A nanobody against a Prevotella SprT-like domain-containing protein

The nanobody covers a patch of strands and adjoining loops on its target, a SprT-like domain-containing protein from Prevotella. This surface combines hydrophobic side chains, charged groups and accessible backbone. Every structure here is a computed model, and every verdict on binding is a prediction drawn from such models, with nothing measured.

Target sequence: MEITTAYLKEAFNKYNEEIFGDTLPMPNLRVSNAKRRLGSMSYRMQKTWRKTHRSFTITVSNYYDIPQPLIEDTLIHEMIHYEIAYKNLKDTSAHGTLFRQRMEEINRKYHRNITISKRMMDYAPRQDDPTETFLVLAIELNDGSHLLSSVARTVIANLESQMKRVSKISNYGWYVTQDPYFRNFSRVRTLRAHAVSAEEFARLTAQMTLIRDKSGWTEP

Starting nanobody: EVQLVESGGGVVQPGGSLRLSCAASGFISSRTRAYWYRQAAGIERELIAAINFGGNSVYVDSVKGRFTISRDNSENTMYLQMNSLRAEDTGLYYCARDRNADLLDLNPANAIWGQGTLVTVSS

Co-folded model of the target and the binder:
Amino acid sequence: MEITTAYLKEAFNKYNEEIFGDTLPMPNLRVSNAKRRLGSMSYRMQKTWRKTHRSFTITVSNYYDIPQPLIEDTLIHEMIHYEIAYKNLKDTSAHGTLFRQRMEEINRKYHRNITISKRMMDYAPRQDDPTETFLVLAIELNDGSHLLSSVARTVIANLESQMKRVSKISNYGWYVTQDPYFRNFSRVRTLRAHAVSAEEFARLTAQMTLIRDKSGWTEP
Amino acid sequence: EVQLVESGGGVVQPGGSLRLSCAASGFISSRTRAYWYRQAAGIERELIAAINFGGNSVYVDSVKGRFTISRDNSENTMYLQMNSLRAEDTGLYYCARDRNADLLDLNPANAIWGQGTLVTVSS
């Protein structure tokens, strides 16, 4: 389902009335393309000489193709955060006692499936980009560990220089791939890499194209 | 803040043995990689041994067959057994740990470091 600001406004008003007693002022509602989370709630504080103003924002990601009930559960999840913050309630953590109690109450009373977290790996992107290409640095460490990293193209020369000074690296290679495995990797600009099993490392690198001439490899 | 504490250094004769220990004071995942480095006077600190969570270990050539790195993941402690010690093994020995087991930062400056324990091999 495609998510719009108009849809979020309507859904907010509906659930504010049905679940939150119409007590929550309309916050800033935003649609994002975030890959790492389905939603967030944040606020900023502006202090004046007389009082502190708080401006709240709820953001819902439009990146994944997810069912409408799950979009609504995501919005209600963020509205619980909003309620706690707006009412100046003190919780034991971000998903602490107050959050969990409210979540469980809402799930029971309104037959919802609100959770602390959702695994984005369970959902497909709403728009598939089969042409997305990843620059992958594959590293083998002296202790037999295997690492993979999705790297910004502009830093190849810099990382090559750095790797020569890292004595625990036994081997490395630069690859290009369109494998969707790398969609969830942050594109790094430093020597940071994910540990993977030897089996995954072998499977993935066997399907990628080794780069032999890095001088001509740039991203427009 | 997590600190690593080395112990077991001292003075030993050539051919002797020492066992170094490295314990964490604070929380660090037992899944992080562990390292021993040494620094002789006037020389840059060098990696000499490493061990991963699964117990796979590697050594520089100068210590292979004489030194054994090991770890106790249940107590989050690692060790370096040093046998057949030589005068050139004299130096300050440091343990180090990666900060994250899944997303590794390969810059040594960003690791967690101990303060070192002195090993002196002299007659």

Numbering runs sequentially along each chain and follows no antibody scheme. All replacements are in the binder. Each mutant is built from, and compared with, the best design so far, called the template.

1. The CDR3 replacement p.Asp105Ile is predicted to impair binding severely. Asp105 rests against target Arg192, whereas the mutant cannot be placed reliably on the target. An acidic side chain plausibly suits this positive neighbour better than a branched hydrocarbon does.

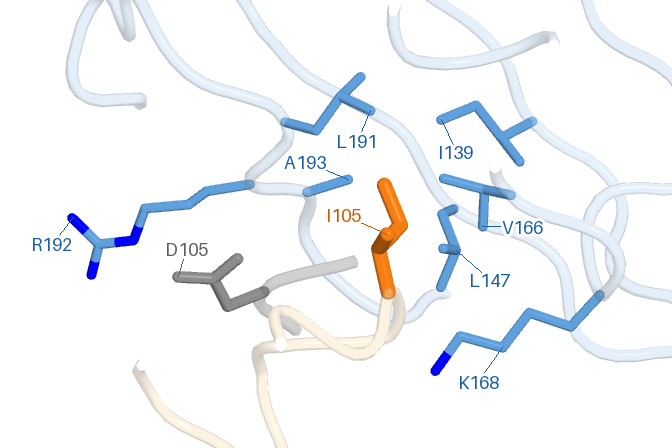
p.Asp105Ile laid onto the template's pose near target Leu191 and Arg192, with the old side chain gray, the new one orange and target residues blue. In every panel, a dashed line is a polar contact in that particular model; the description keeps to bonds found in a majority of the models.

2. For p.Leu104Tyr, also in CDR3, the predicted effect is strongly negative. Leu104 sits against target Leu147 while its backbone hydrogen-bonds to that of target Ala193. With tyrosine, no dependable arrangement emerges, perhaps because the larger ring cannot fit while the backbones stay paired.

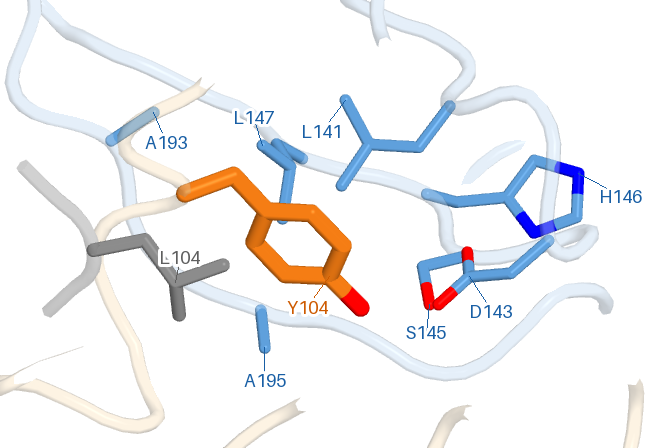
p.Leu104Tyr superimposed on the template's pose, near target Ser145, Leu147 and Ala193.

3. In CDR2, p.Val58Asn is predicted to improve binding. Valine lies against target Asn142 and Asp143. Asparagine keeps these contacts and adds a hydrogen bond to the backbone of Asn142, so its amide seems a better match for this polar loop. The mutant becomes the template.

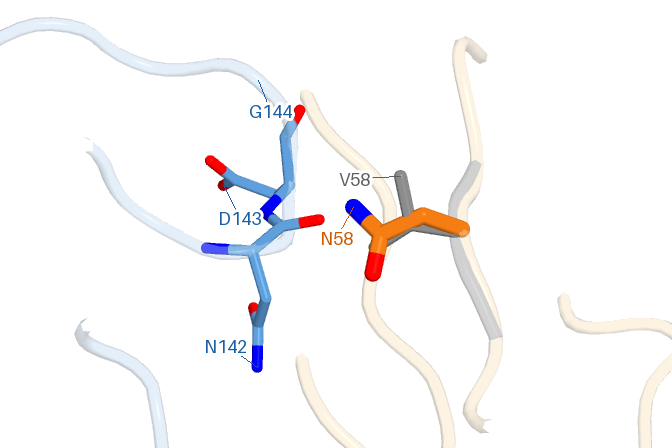
p.Val58Asn beside target Asn142, Asp143 and Gly144, with the old binder laid onto the new pose.

4. The CDR3 replacement p.Leu103His leaves predicted binding about the same. Leucine touches target Arg192, Ala193 and His194. Histidine retains only His194, but binder Asp105 gains a salt bridge to Arg192. Loss and gain may offset each other, and the template keeps leucine.

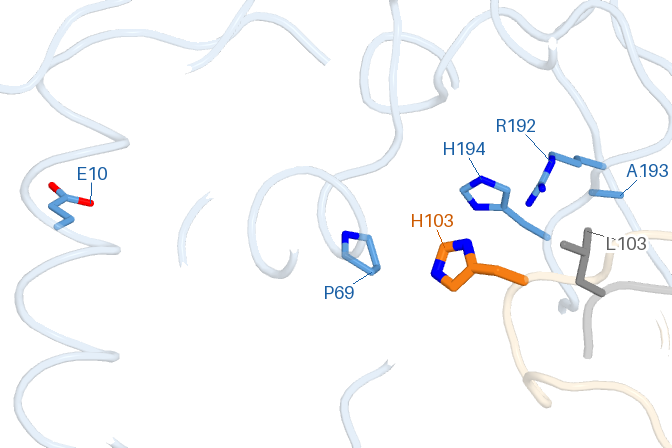
p.Leu103His with target Arg192, Ala193 and His194.

5. With p.Leu106Phe in CDR3, the modelled interface deteriorates sharply. Leu106 nestles among target Ile139, Leu147, Ile169 and Leu191, and pairs its backbone with that of Leu191. The mutant has no trustworthy placement. Phenylalanine is also hydrophobic, so its greater size and rigid, flat shape are the likelier problem.

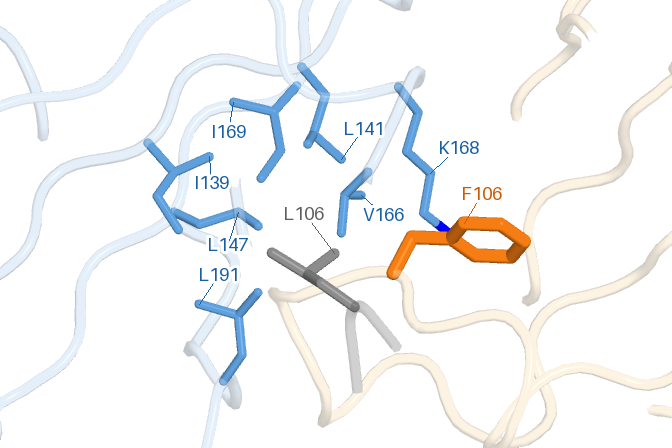
p.Leu106Phe on the template's pose, among target Ile139, Leu147, Ile169 and Leu191.

6. The predicted effect of p.Phe27Pro, in CDR1, is neutral. Neither residue makes a lasting contact with the target, which may explain why such a drastic change of chemistry matters so little. The replacement is not carried forward.

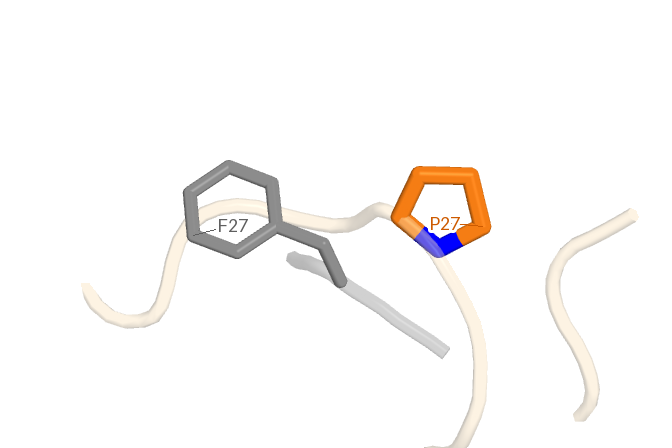
p.Phe27Pro with the old binder laid onto the new pose and no target residue close enough to draw.

7. Also in CDR1, p.Ser30Tyr makes little difference to predicted binding. Serine has no consistent partner on the target, and tyrosine only grazes target His111 in a model where the binder shifts position. The extra reach brings no evident benefit, and Ser30 stays.

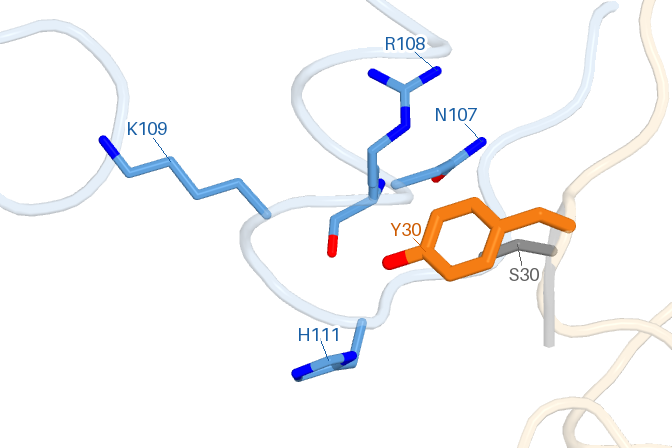
p.Ser30Tyr near target Arg108, Lys109 and His111, with the old binder overlaid on the new pose.

8. The CDR1 mutant p.Tyr35Lys is predicted to diminish binding greatly. Tyr35 lies against target Lys168 and hydrogen-bonds to it, while the mutant finds no convincing fit. Trading an aromatic surface for a positive charge beside another lysine probably introduces repulsion.

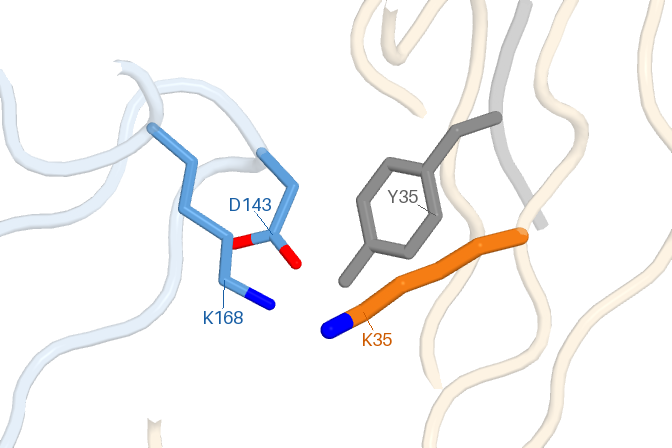
p.Tyr35Lys with target Asp143 and Lys168.

9. Together, the CDR3 replacements p.Leu104Val/p.Ala111Asp are predicted to boost binding substantially. Valine preserves leucine's contact with target Leu147 and the backbone hydrogen bond to target Ala193. Where Ala111 has no steady partner, Asp111 forms a salt bridge with target Lys168, and binder Leu106 now also reaches target Leu141. The new charge pair is an attractive explanation, but neither replacement is tested alone, so the credit cannot be divided. Both enter the template.

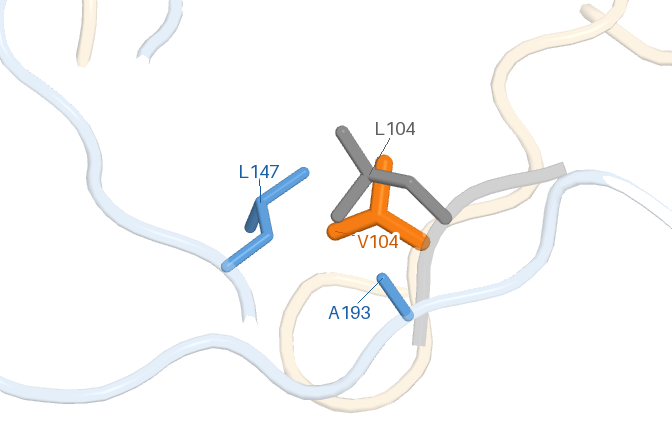
p.Leu104Val beside target Leu147 and Ala193, with the old binder laid onto the new pose.

10. For p.Val104Ile, the predicted effect is negative. Both residues touch target Leu147 and keep the backbone bond to target Ala193, so the contacts do not explain the difference. Space may be tight for isoleucine's extra carbon. Valine remains.

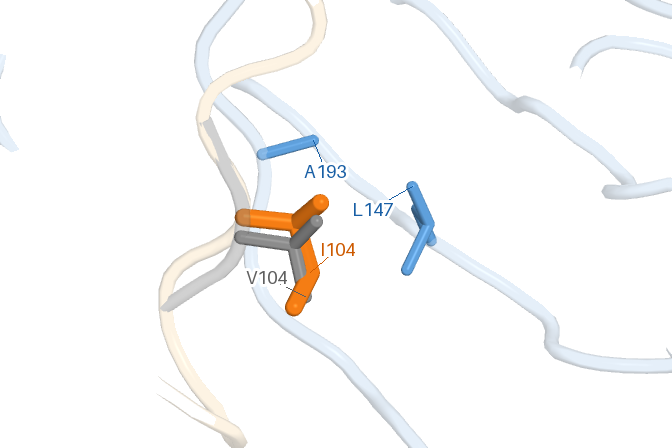
p.Val104Ile next to target Leu147 and Ala193, with the old binder superimposed on the new pose.

11. Made on the template that now carries Asp111, p.Tyr35Lys is predicted to impair binding severely. Tyrosine's packing against target Lys168 gives way to like charges at close range. Binder Asp98 also loses its salt bridge to Lys168, framework Leu47 leaves target Ser167, and binder Leu106 leaves target Ile139. Local repulsion appears to unsettle the wider interface.

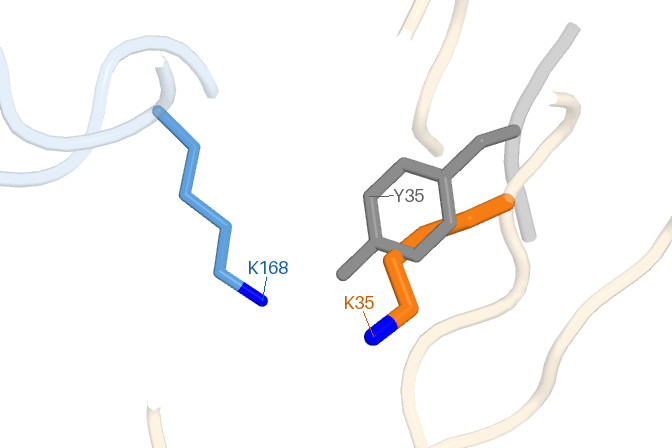
p.Tyr35Lys beside target Lys168.

12. The CDR3 pair p.Asp102Asn/p.Val104Tyr has a strongly negative predicted effect. In the template, these positions form backbone hydrogen bonds with target Ala195 and Ala193 respectively, and Val104 touches target Leu147. The mutant's placement is too uncertain to assign contacts. Tyrosine at 104 is the natural suspect given mutant 2, although the contribution of Asn102 is unknown.

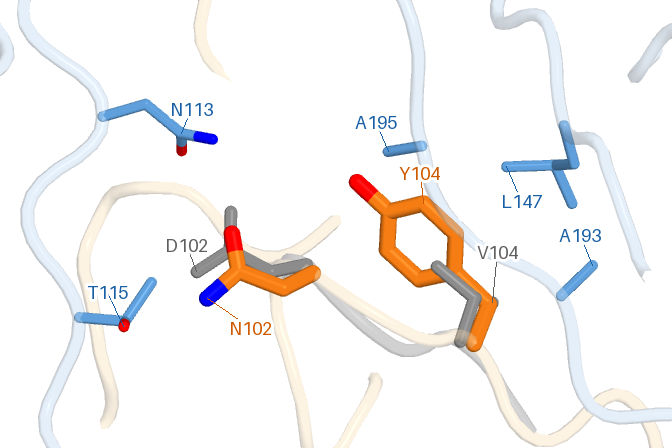
p.Asp102Asn/p.Val104Tyr laid onto the template's pose, near target Leu147, Ala193 and Ala195.

13. With p.Val104Arg, the modelled interface deteriorates greatly. Valine's contact with target Leu147 and backbone bond to target Ala193 give way to a model with no settled arrangement. A long, charged side chain is presumably ill suited to a confined spot against leucine.

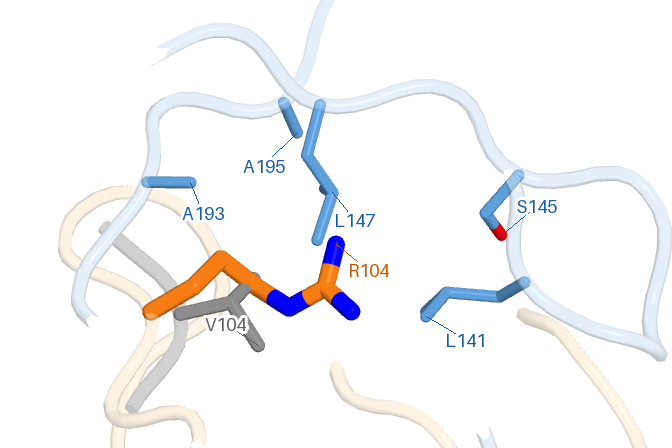
p.Val104Arg on the template's pose, with target Leu141, Ser145, Leu147 and Ala193.

14. Back in CDR1, p.Tyr35Trp is predicted to improve binding. Like tyrosine, tryptophan lies against target Lys168, and its broader ring may cover more of the lysine side chain. Elsewhere, binder Arg33 gains packing against target Ser145, and binder Ala50 against target Asp143. In exchange, binder Asn58 and Leu103 stop packing against target Asn142 and Ala193 respectively, and binder Asp98 loses its salt bridge to Lys168. The gain therefore cannot be traced to a single contact. Trp35 joins the template.

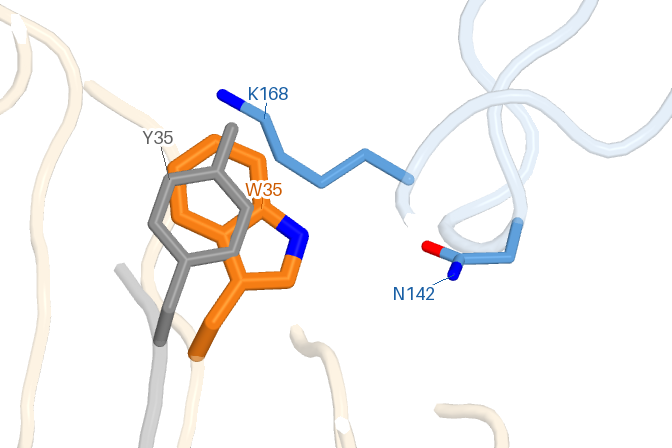
p.Tyr35Trp with target Asn142 and Lys168.

15. Spanning CDR2 and CDR3, p.Asn56Phe/p.Leu106Trp is predicted to diminish binding sharply. In the template, Asn56 hydrogen-bonds to the backbone of target Asp143, and Leu106 sits in the hydrophobic cluster around target Leu147 and Ile169. The mutant cannot be positioned with confidence. Crowding by tryptophan would agree with mutant 5, but phenylalanine also lacks the hydrogen-bonding amide of Asn56, and the effects are not separated.

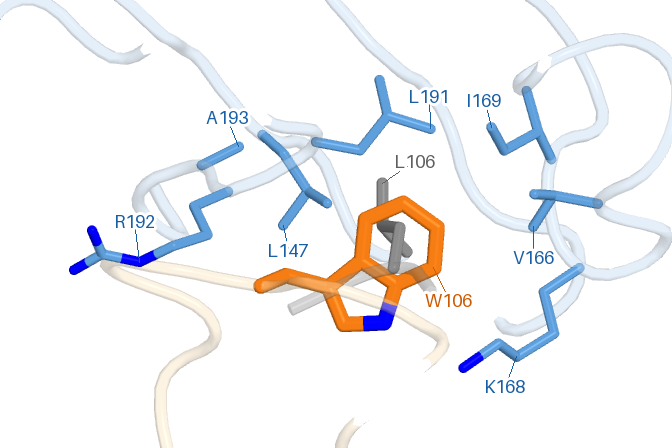
p.Leu106Trp laid onto the template's pose, among target Leu147, Val166, Ile169 and Leu191.

16. The CDR2 replacement p.Asn56His leaves predicted binding essentially unchanged. Asparagine's hydrogen bond to the backbone of target Asp143 is replaced by glancing contact with target Asp143 and Gly144, suggesting that this bond is dispensable. The template keeps Asn56.

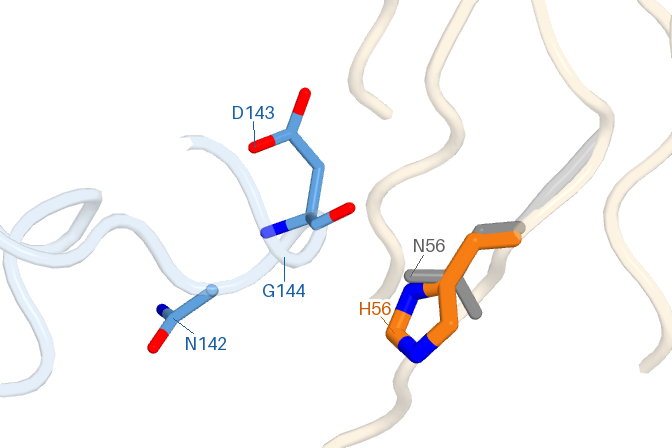
p.Asn56His near target Asn142, Asp143 and Gly144.

The best design overall is mutant 14, which differs from the start by p.Tyr35Trp/p.Val58Asn/p.Leu104Val/p.Ala111Asp. Its interface is modelled with confidence, and its predicted binding is far better than that of the starting nanobody.

Final sequence: EVQLVESGGGVVQPGGSLRLSCAASGFISSRTRAWWYRQAAGIERELIAAINFGGNSNYVDSVKGRFTISRDNSENTMYLQMNSLRAEDTGLYYCARDRNADLVDLNPANDIWGQGTLVTVSS

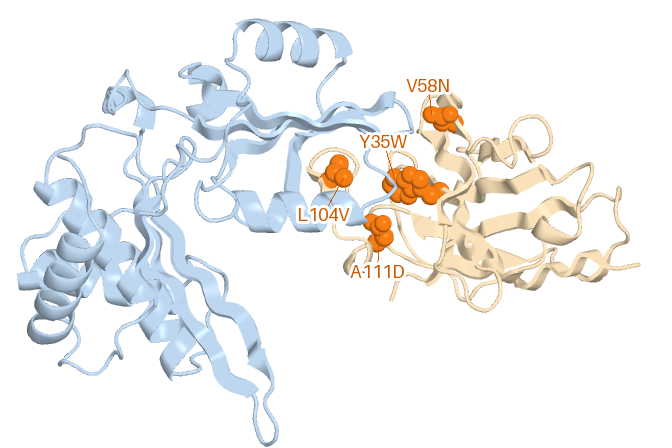
The final complex, with the target pale blue, the binder pale orange and the side chains that differ from the start shown as orange spheres.

Against this target, the predictions favor a CDR3 whose backbone at positions 102, 104 and 106 pairs with target Ala195, Ala193 and Leu191. Along this stretch they favor modest aliphatic side chains: valine at 104 against target Leu147, and leucine at 106 among target Ile139, Leu141, Leu147, Ile169 and Leu191. Between them, aspartate at 105 suits target Arg192.

Around target Lys168, the preferred design has an aromatic ring at 35, with tryptophan ahead of tyrosine, and aspartate at 111, whose benefit is seen only together with Val104. The target loop at Asn142 and Asp143 is best met by polar partners, including asparagine at 58 and the salt bridge from binder Arg33, which is never varied. Binder positions 27, 30, 56 and 103 each tolerate the single replacement tried there. The predictions argue against lysine at 35, isoleucine at 105, aromatic bulk at 104 or 106, and arginine or, less severely, isoleucine in place of Val104.